Biochemist: The target is a heme-binding protein from Methylobacterium: MAAPVSALPDGDLTLAEATAMVGHAIEEARRLGVVVSVAVCGPQGRLVAFSKMDGAGCMTARGAIGKAVASAISGEPSEIMPPPGDDLYCSVVEGEGTAAFHERGGIPLRRDGILIGAVGVYGEATLVQDLACATAGATAWRGARGSGTRPGLAFA

The starting design is an 86-residue minibinder: MLTKKQRKNAYKLDYALFVLHGSLNRLKKYKKEVDSKELDKVIKKLKIELDIYKNMTVDDDIPIEKVYKVKDELEEIFEKIDERRQ

Predicted complex (target, then binder):
Amino acid sequence: MAAPVSALPDGDLTLAEATAMVGHAIEEARRLGVVVSVAVCGPQGRLVAFSKMDGAGCMTARGAIGKAVASAISGEPSEIMPPPGDDLYCSVVEGEGTAAFHERGGIPLRRDGILIGAVGVYGEATLVQDLACATAGATAWRGARGSGTRPGLAFA
Amino acid sequence: MLTKKQRKNAYKLDYALFVLHGSLNRLKKYKKEVDSKELDKVIKKLKIELDIYKNMTVDDDIPIEKVYKVKDELEEIFEKIDERRQ
């Protein structure tokens, strides 16, 4: 078999894209007057980009990463992932070596219907505010494809 | 080496401690903005629940369903907090 041609992963989430998403989530956090951690991971839950705002508490990093992992692995909002008493959860944690966190604030990322990763936000904020920041990050593509397109509707 | 059951219990304890501790931190922060006897009761309940799980080990029967129930109650409270901040 020819090596999987790197040109095939035009759907892969790049660092530049992940970094932009983190930035937009932080912009929303600032607009809301809250401080958060933001994590963006690939489709198997592996971290690509992360930021912790100054003043965000020590638990926020783990929370944001866990929500991103939960969403990336399930392909659904993070609150839908089965809880720790479920065998699926245990298989994910043991297989990936990282804790998933089943709580609102993680959103799957898709490009042309294909799962490319997830954004997770956990902050000194409410769950609605966590989700608002994650949504802002997830829709950061802002239509590099054109002004008439509404990206991100699949998230809602 | 831990058994499969002990590993599941470790994950349940880890989840319980993280969820309860994180929720307590969020409520304490909100309480600084809004003084409420109802919040005091919830905070007291969370501290009691947190102590219960802190004293458990992987060899105990972990009543994880109680954590899910408490989490559901907390999410309801957070939603009311979110509505007030809108």

Where do they meet?

Structural biologist: The binder's first helix lies across target M59, R62, G63, F101 and Y122, and along the stretch from P84 to E94. Its third helix reaches target loops around P83 and T126. All structures and binding outcomes here are computed, and none is measured.

Biochemist: With that design as the template, what does the trial of R85Y show?

Structural biologist: The predicted effect is neutral. In the binder's third helix, R85 has no stable partner, while tyrosine rests against target Q129. Elsewhere, binder Y11 loses its hydrogen bond to target E94. The template stays.

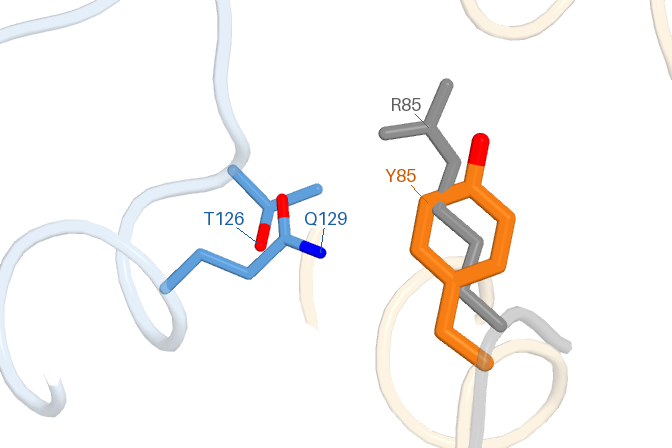
R85Y near target T126 and Q129, with the old side chain gray, the new one orange and target residues blue. Each close-up shows one of several predicted models, with close polar atoms joined by dashes; a bond that most other predictions lack is treated as absent in the text.

Biochemist: What about F18V, in the first helix?

Structural biologist: It comes out about level and is not kept. Phenylalanine touches target M59, R62, G63, F101 and Y122, whereas valine reaches only R62 and F101. Binder F78 and I81 gain contact with target T126, which may offset the smaller side chain.

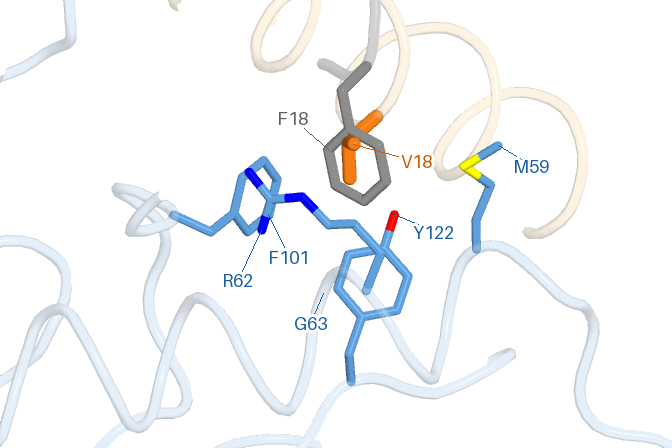
F18V beside target M59, R62, G63, F101 and Y122.

Biochemist: And F18L/D82T?

Structural biologist: Again the prediction is essentially unchanged, so neither is adopted. Leucine retains target M59, R62 and F101, with a backbone hydrogen bond to Y122. In the third helix, D82 lies against target T126, while threonine only grazes T126 and Q129. Position 18 seems to tolerate smaller hydrophobic residues.

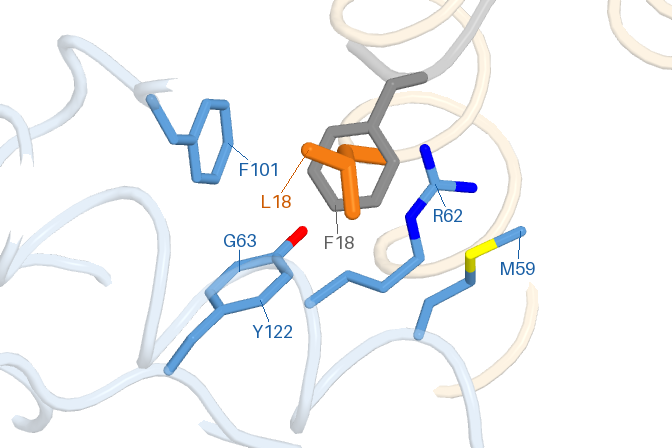
F18L beside target M59, R62, G63, F101 and Y122.

Biochemist: How does K71R fare, in the third helix?

Structural biologist: It comes out ahead in the prediction and becomes the template. Lysine merely brushes target H102, but arginine lies against E103 and forms a salt bridge with it. Both are positive, so the gain plausibly reflects arginine's longer reach and broad guanidinium group. Binder Y15 also switches its hydrogen bond from target H102 to E103.

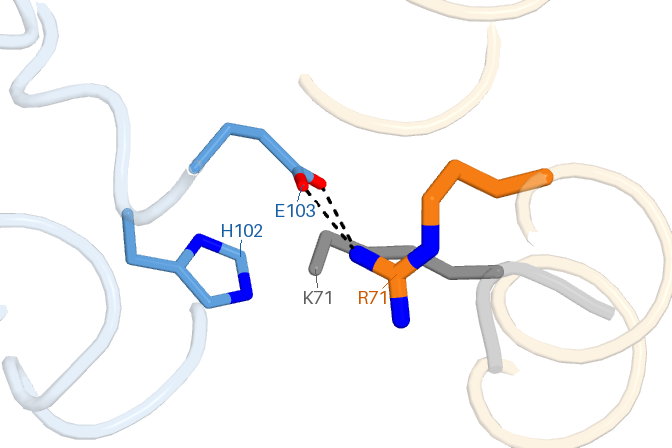
K71R with target H102 and E103.

Biochemist: What happens with F18D?

Structural biologist: The predicted effect is strongly negative, and F18 stays. Aspartate forms a salt bridge with target R62 but gives up the ring's packing, and binder V19 loses target F101. A charge pair apparently cannot pay for putting a carboxylate into this largely nonpolar patch.

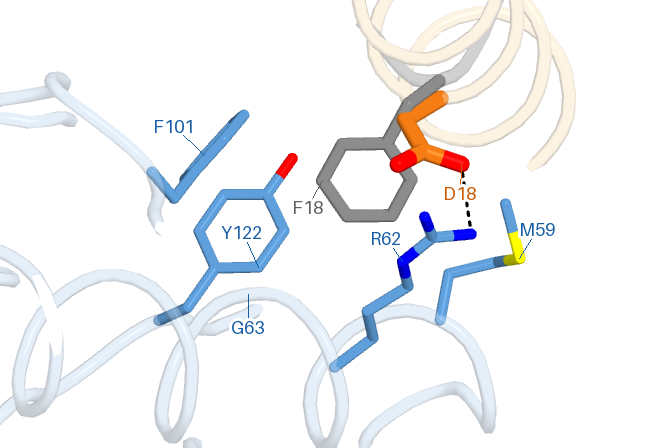
F18D beside target M59, R62, G63, F101 and Y122.

Biochemist: And the paired replacements R71I/Q86E?

Structural biologist: They come out far behind the template. Isoleucine scarcely reaches target E103 and cannot form the salt bridge. At the binder's tail, Q86 skims target L32, while glutamate has no lasting partner. Binder K29 also loses its bridge to target E124. The change at 71 is the likelier cause, though this trial does not separate the two.

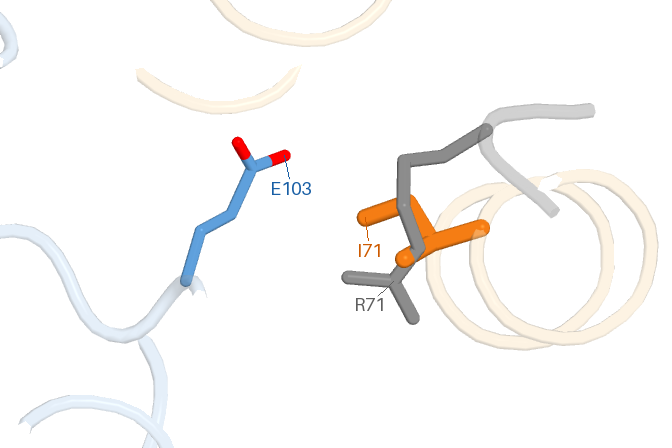
R71I with target E103.

Biochemist: What does K29R/D82N do?

Structural biologist: Its predicted effect is neutral, leaving the template in place. In the first helix, arginine preserves lysine's salt bridge to target E124 and adds some packing there. Asparagine hydrogen-bonds to target Q129, just as D82 does in this template. Both replacements largely repeat the existing chemistry.

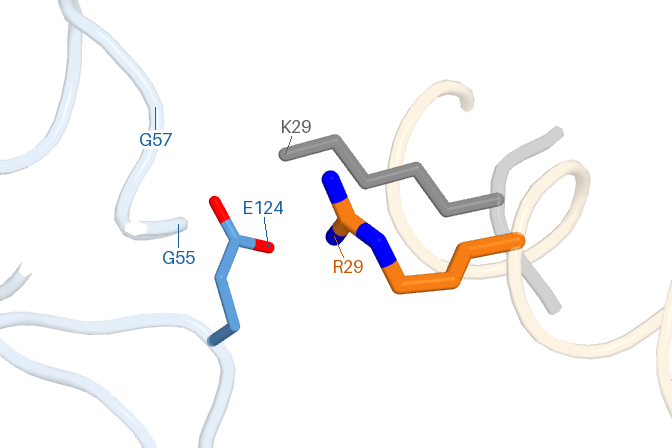
K29R near target G55, G57 and E124.

Biochemist: How about E75N, in the third helix?

Structural biologist: It falls behind in the prediction and is dropped. Glutamate sits against target T126 and L127 and hydrogen-bonds to the L127 backbone. Asparagine keeps only the packing against L127. It is probably too short to reach that backbone, although the lost charge may matter too.

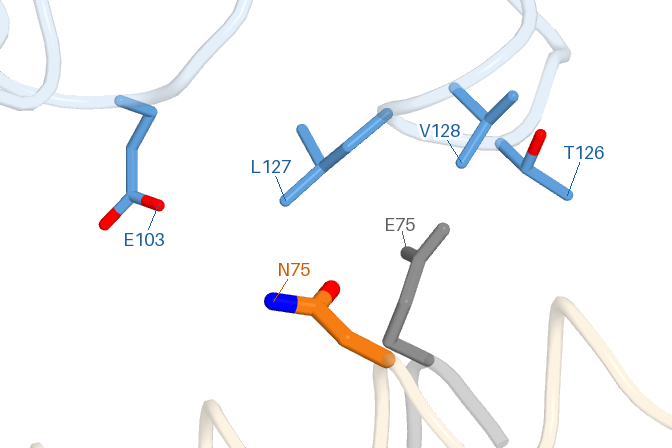
E75N near target E103, T126, L127 and V128.

Biochemist: What is the result for F18W?

Structural biologist: It lands far behind, so phenylalanine remains. Tryptophan still touches target M59, R62 and G63 but loses F101 and Y122, suggesting that the larger ring cannot settle in the same way. Valine and leucine both keep F101 and are tolerated, while aspartate and tryptophan both lose it.

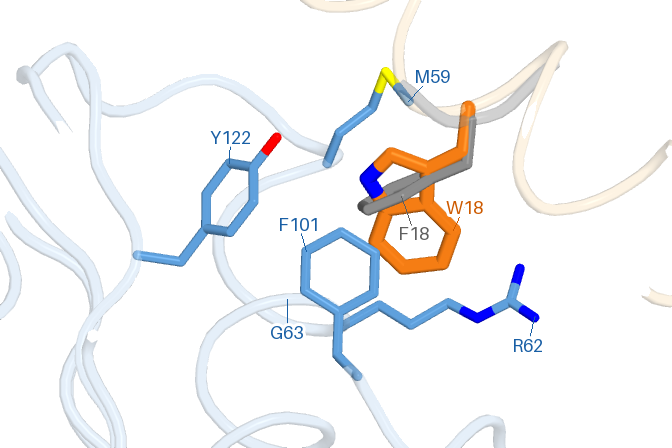
F18W beside target M59, R62, G63, F101 and Y122.

Biochemist: And R7K, early in the first helix?

Structural biologist: The predicted effect is negative, and R7 is retained. Either residue forms a salt bridge with target E94, so that contact does not explain the result. Binder Y11 loses its packing against target E94, as does binder R26 against target E124, so the cost may be indirect.

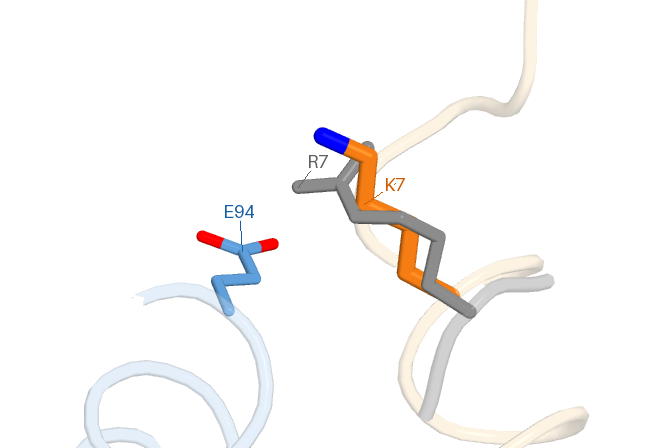
R7K with target E94.

Biochemist: What does the E75P trial give?

Structural biologist: A large negative effect in the prediction, so the template holds. Like asparagine, proline touches target L127 but loses T126 and the backbone hydrogen bond. Proline also lacks the amide hydrogen a helix relies on, so distortion of the third helix could explain the heavier penalty.

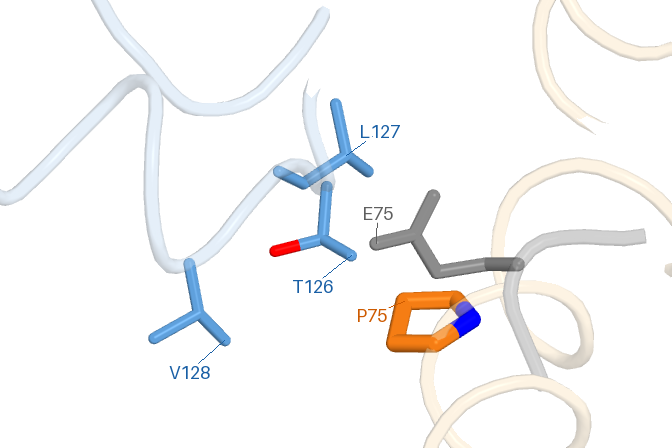
E75P near target T126, L127 and V128.

Biochemist: What about R71L?

Structural biologist: It comes out far behind and is set aside. Leucine makes only glancing contact with target H102 and E103, and the salt bridge disappears. Binder Y68 also loses its hold on target H102. This single replacement supports the inference that position 71 needs arginine's charged tip, which hydrophobic bulk cannot replace.

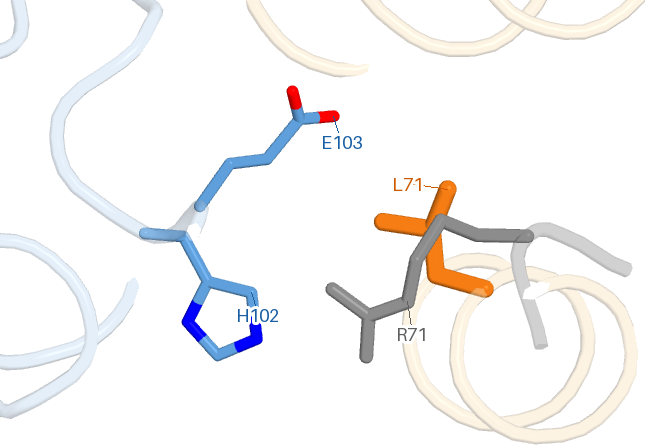
R71L with target H102 and E103.

Biochemist: How does Y11R compare, in the first helix?

Structural biologist: Its predicted effect is negative, so Y11 stays. Tyrosine nestles against target Y89, C90, V93 and E94 and hydrogen-bonds to E94. Arginine touches just P84 and C90, with no salt bridge to the nearby glutamate. This surface appears to prefer a ring with a polar tip.

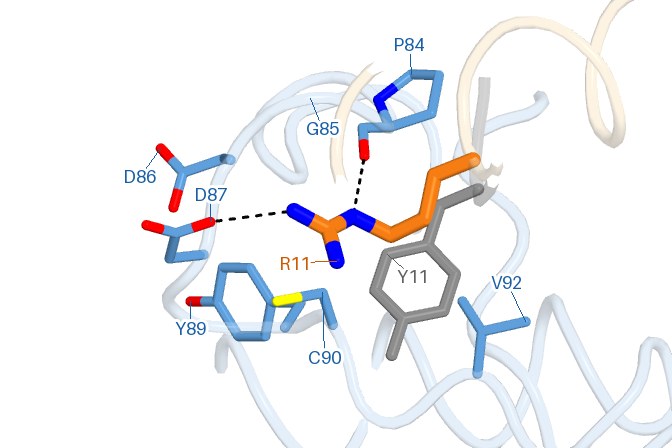
Y11R near target P84, D87, Y89 and C90.

Biochemist: And H21Q, further along that helix?

Structural biologist: The predicted effect is positive, and Q21 joins the template. Histidine and glutamine both lie against target M59, so the contacts do not explain the gain.

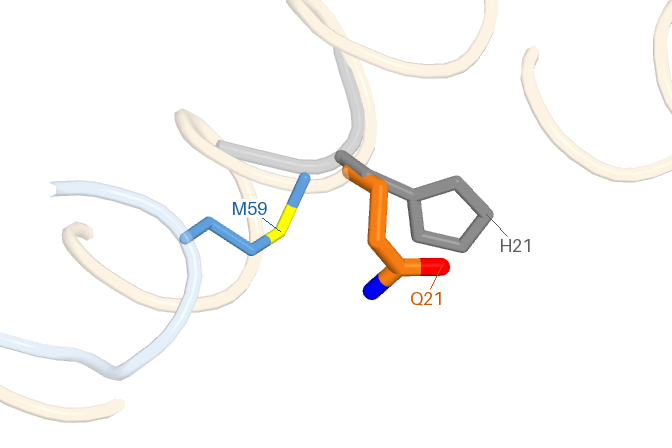
H21Q with target M59.

Biochemist: What happens with Y15D/R26K, both in the first helix?

Structural biologist: The pair comes out ahead in the prediction and is carried forward. Y15 touches target P84, F101 and H102 and hydrogen-bonds to E103, while aspartate keeps only P84. Lysine at 26 preserves arginine's hydrogen bond to the target A125 backbone but loses the packing there. Binder K29 gains packing against target E124, and binder D82 loses its hydrogen bond to target Q129. These contacts offer no clear reason for the gain, and neither replacement can be credited alone.

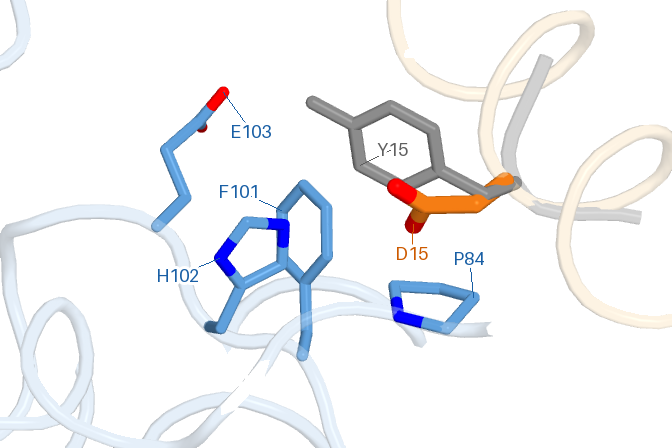
Y15D near target P84, F101, H102 and E103.

Biochemist: Which design is best overall?

Structural biologist: The one carrying Y15D/H21Q/R26K/K71R, which comes out far ahead of the start and has a confidently predicted interface: MLTKKQRKNAYKLDDALFVLQGSLNKLKKYKKEVDSKELDKVIKKLKIELDIYKNMTVDDDIPIEKVYKVRDELEEIFEKIDERRQ

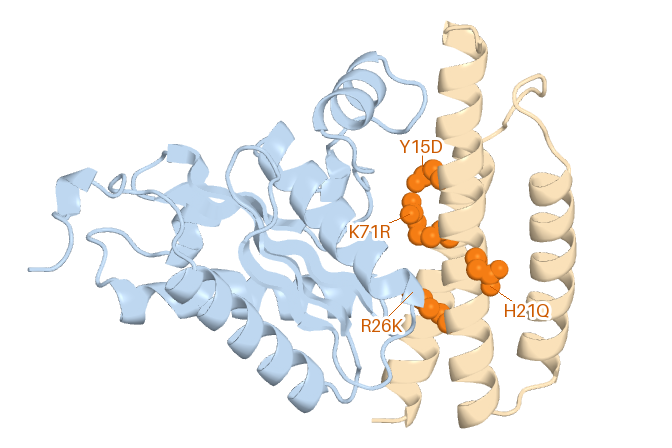
The final complex, with the target pale blue, the binder pale orange and side chains that differ from the start as orange spheres.

Biochemist: So what does this target want from a binder?

Structural biologist: On the first helix, the predictions favor a hydrophobic residue at 18 that reaches target F101, with phenylalanine covering the patch and valine or leucine tolerated. They prefer tyrosine at 11 and arginine at 7, both meeting target E94. Salt bridges from binder K4 and K8 to target D87, and from binder D14 to target R62, accompany these, though no trial tests them. Glutamine is favored at 21, and D15 with K26 as a pair.

On the third helix, they favor arginine at 71 for target E103 and glutamate at 75 for the target L127 backbone. The replacements tried at 29, 82 and 85 make little difference. The predictions argue against aspartate or tryptophan at 18, aliphatic residues at 71, asparagine and especially proline at 75, lysine at 7 and arginine at 11.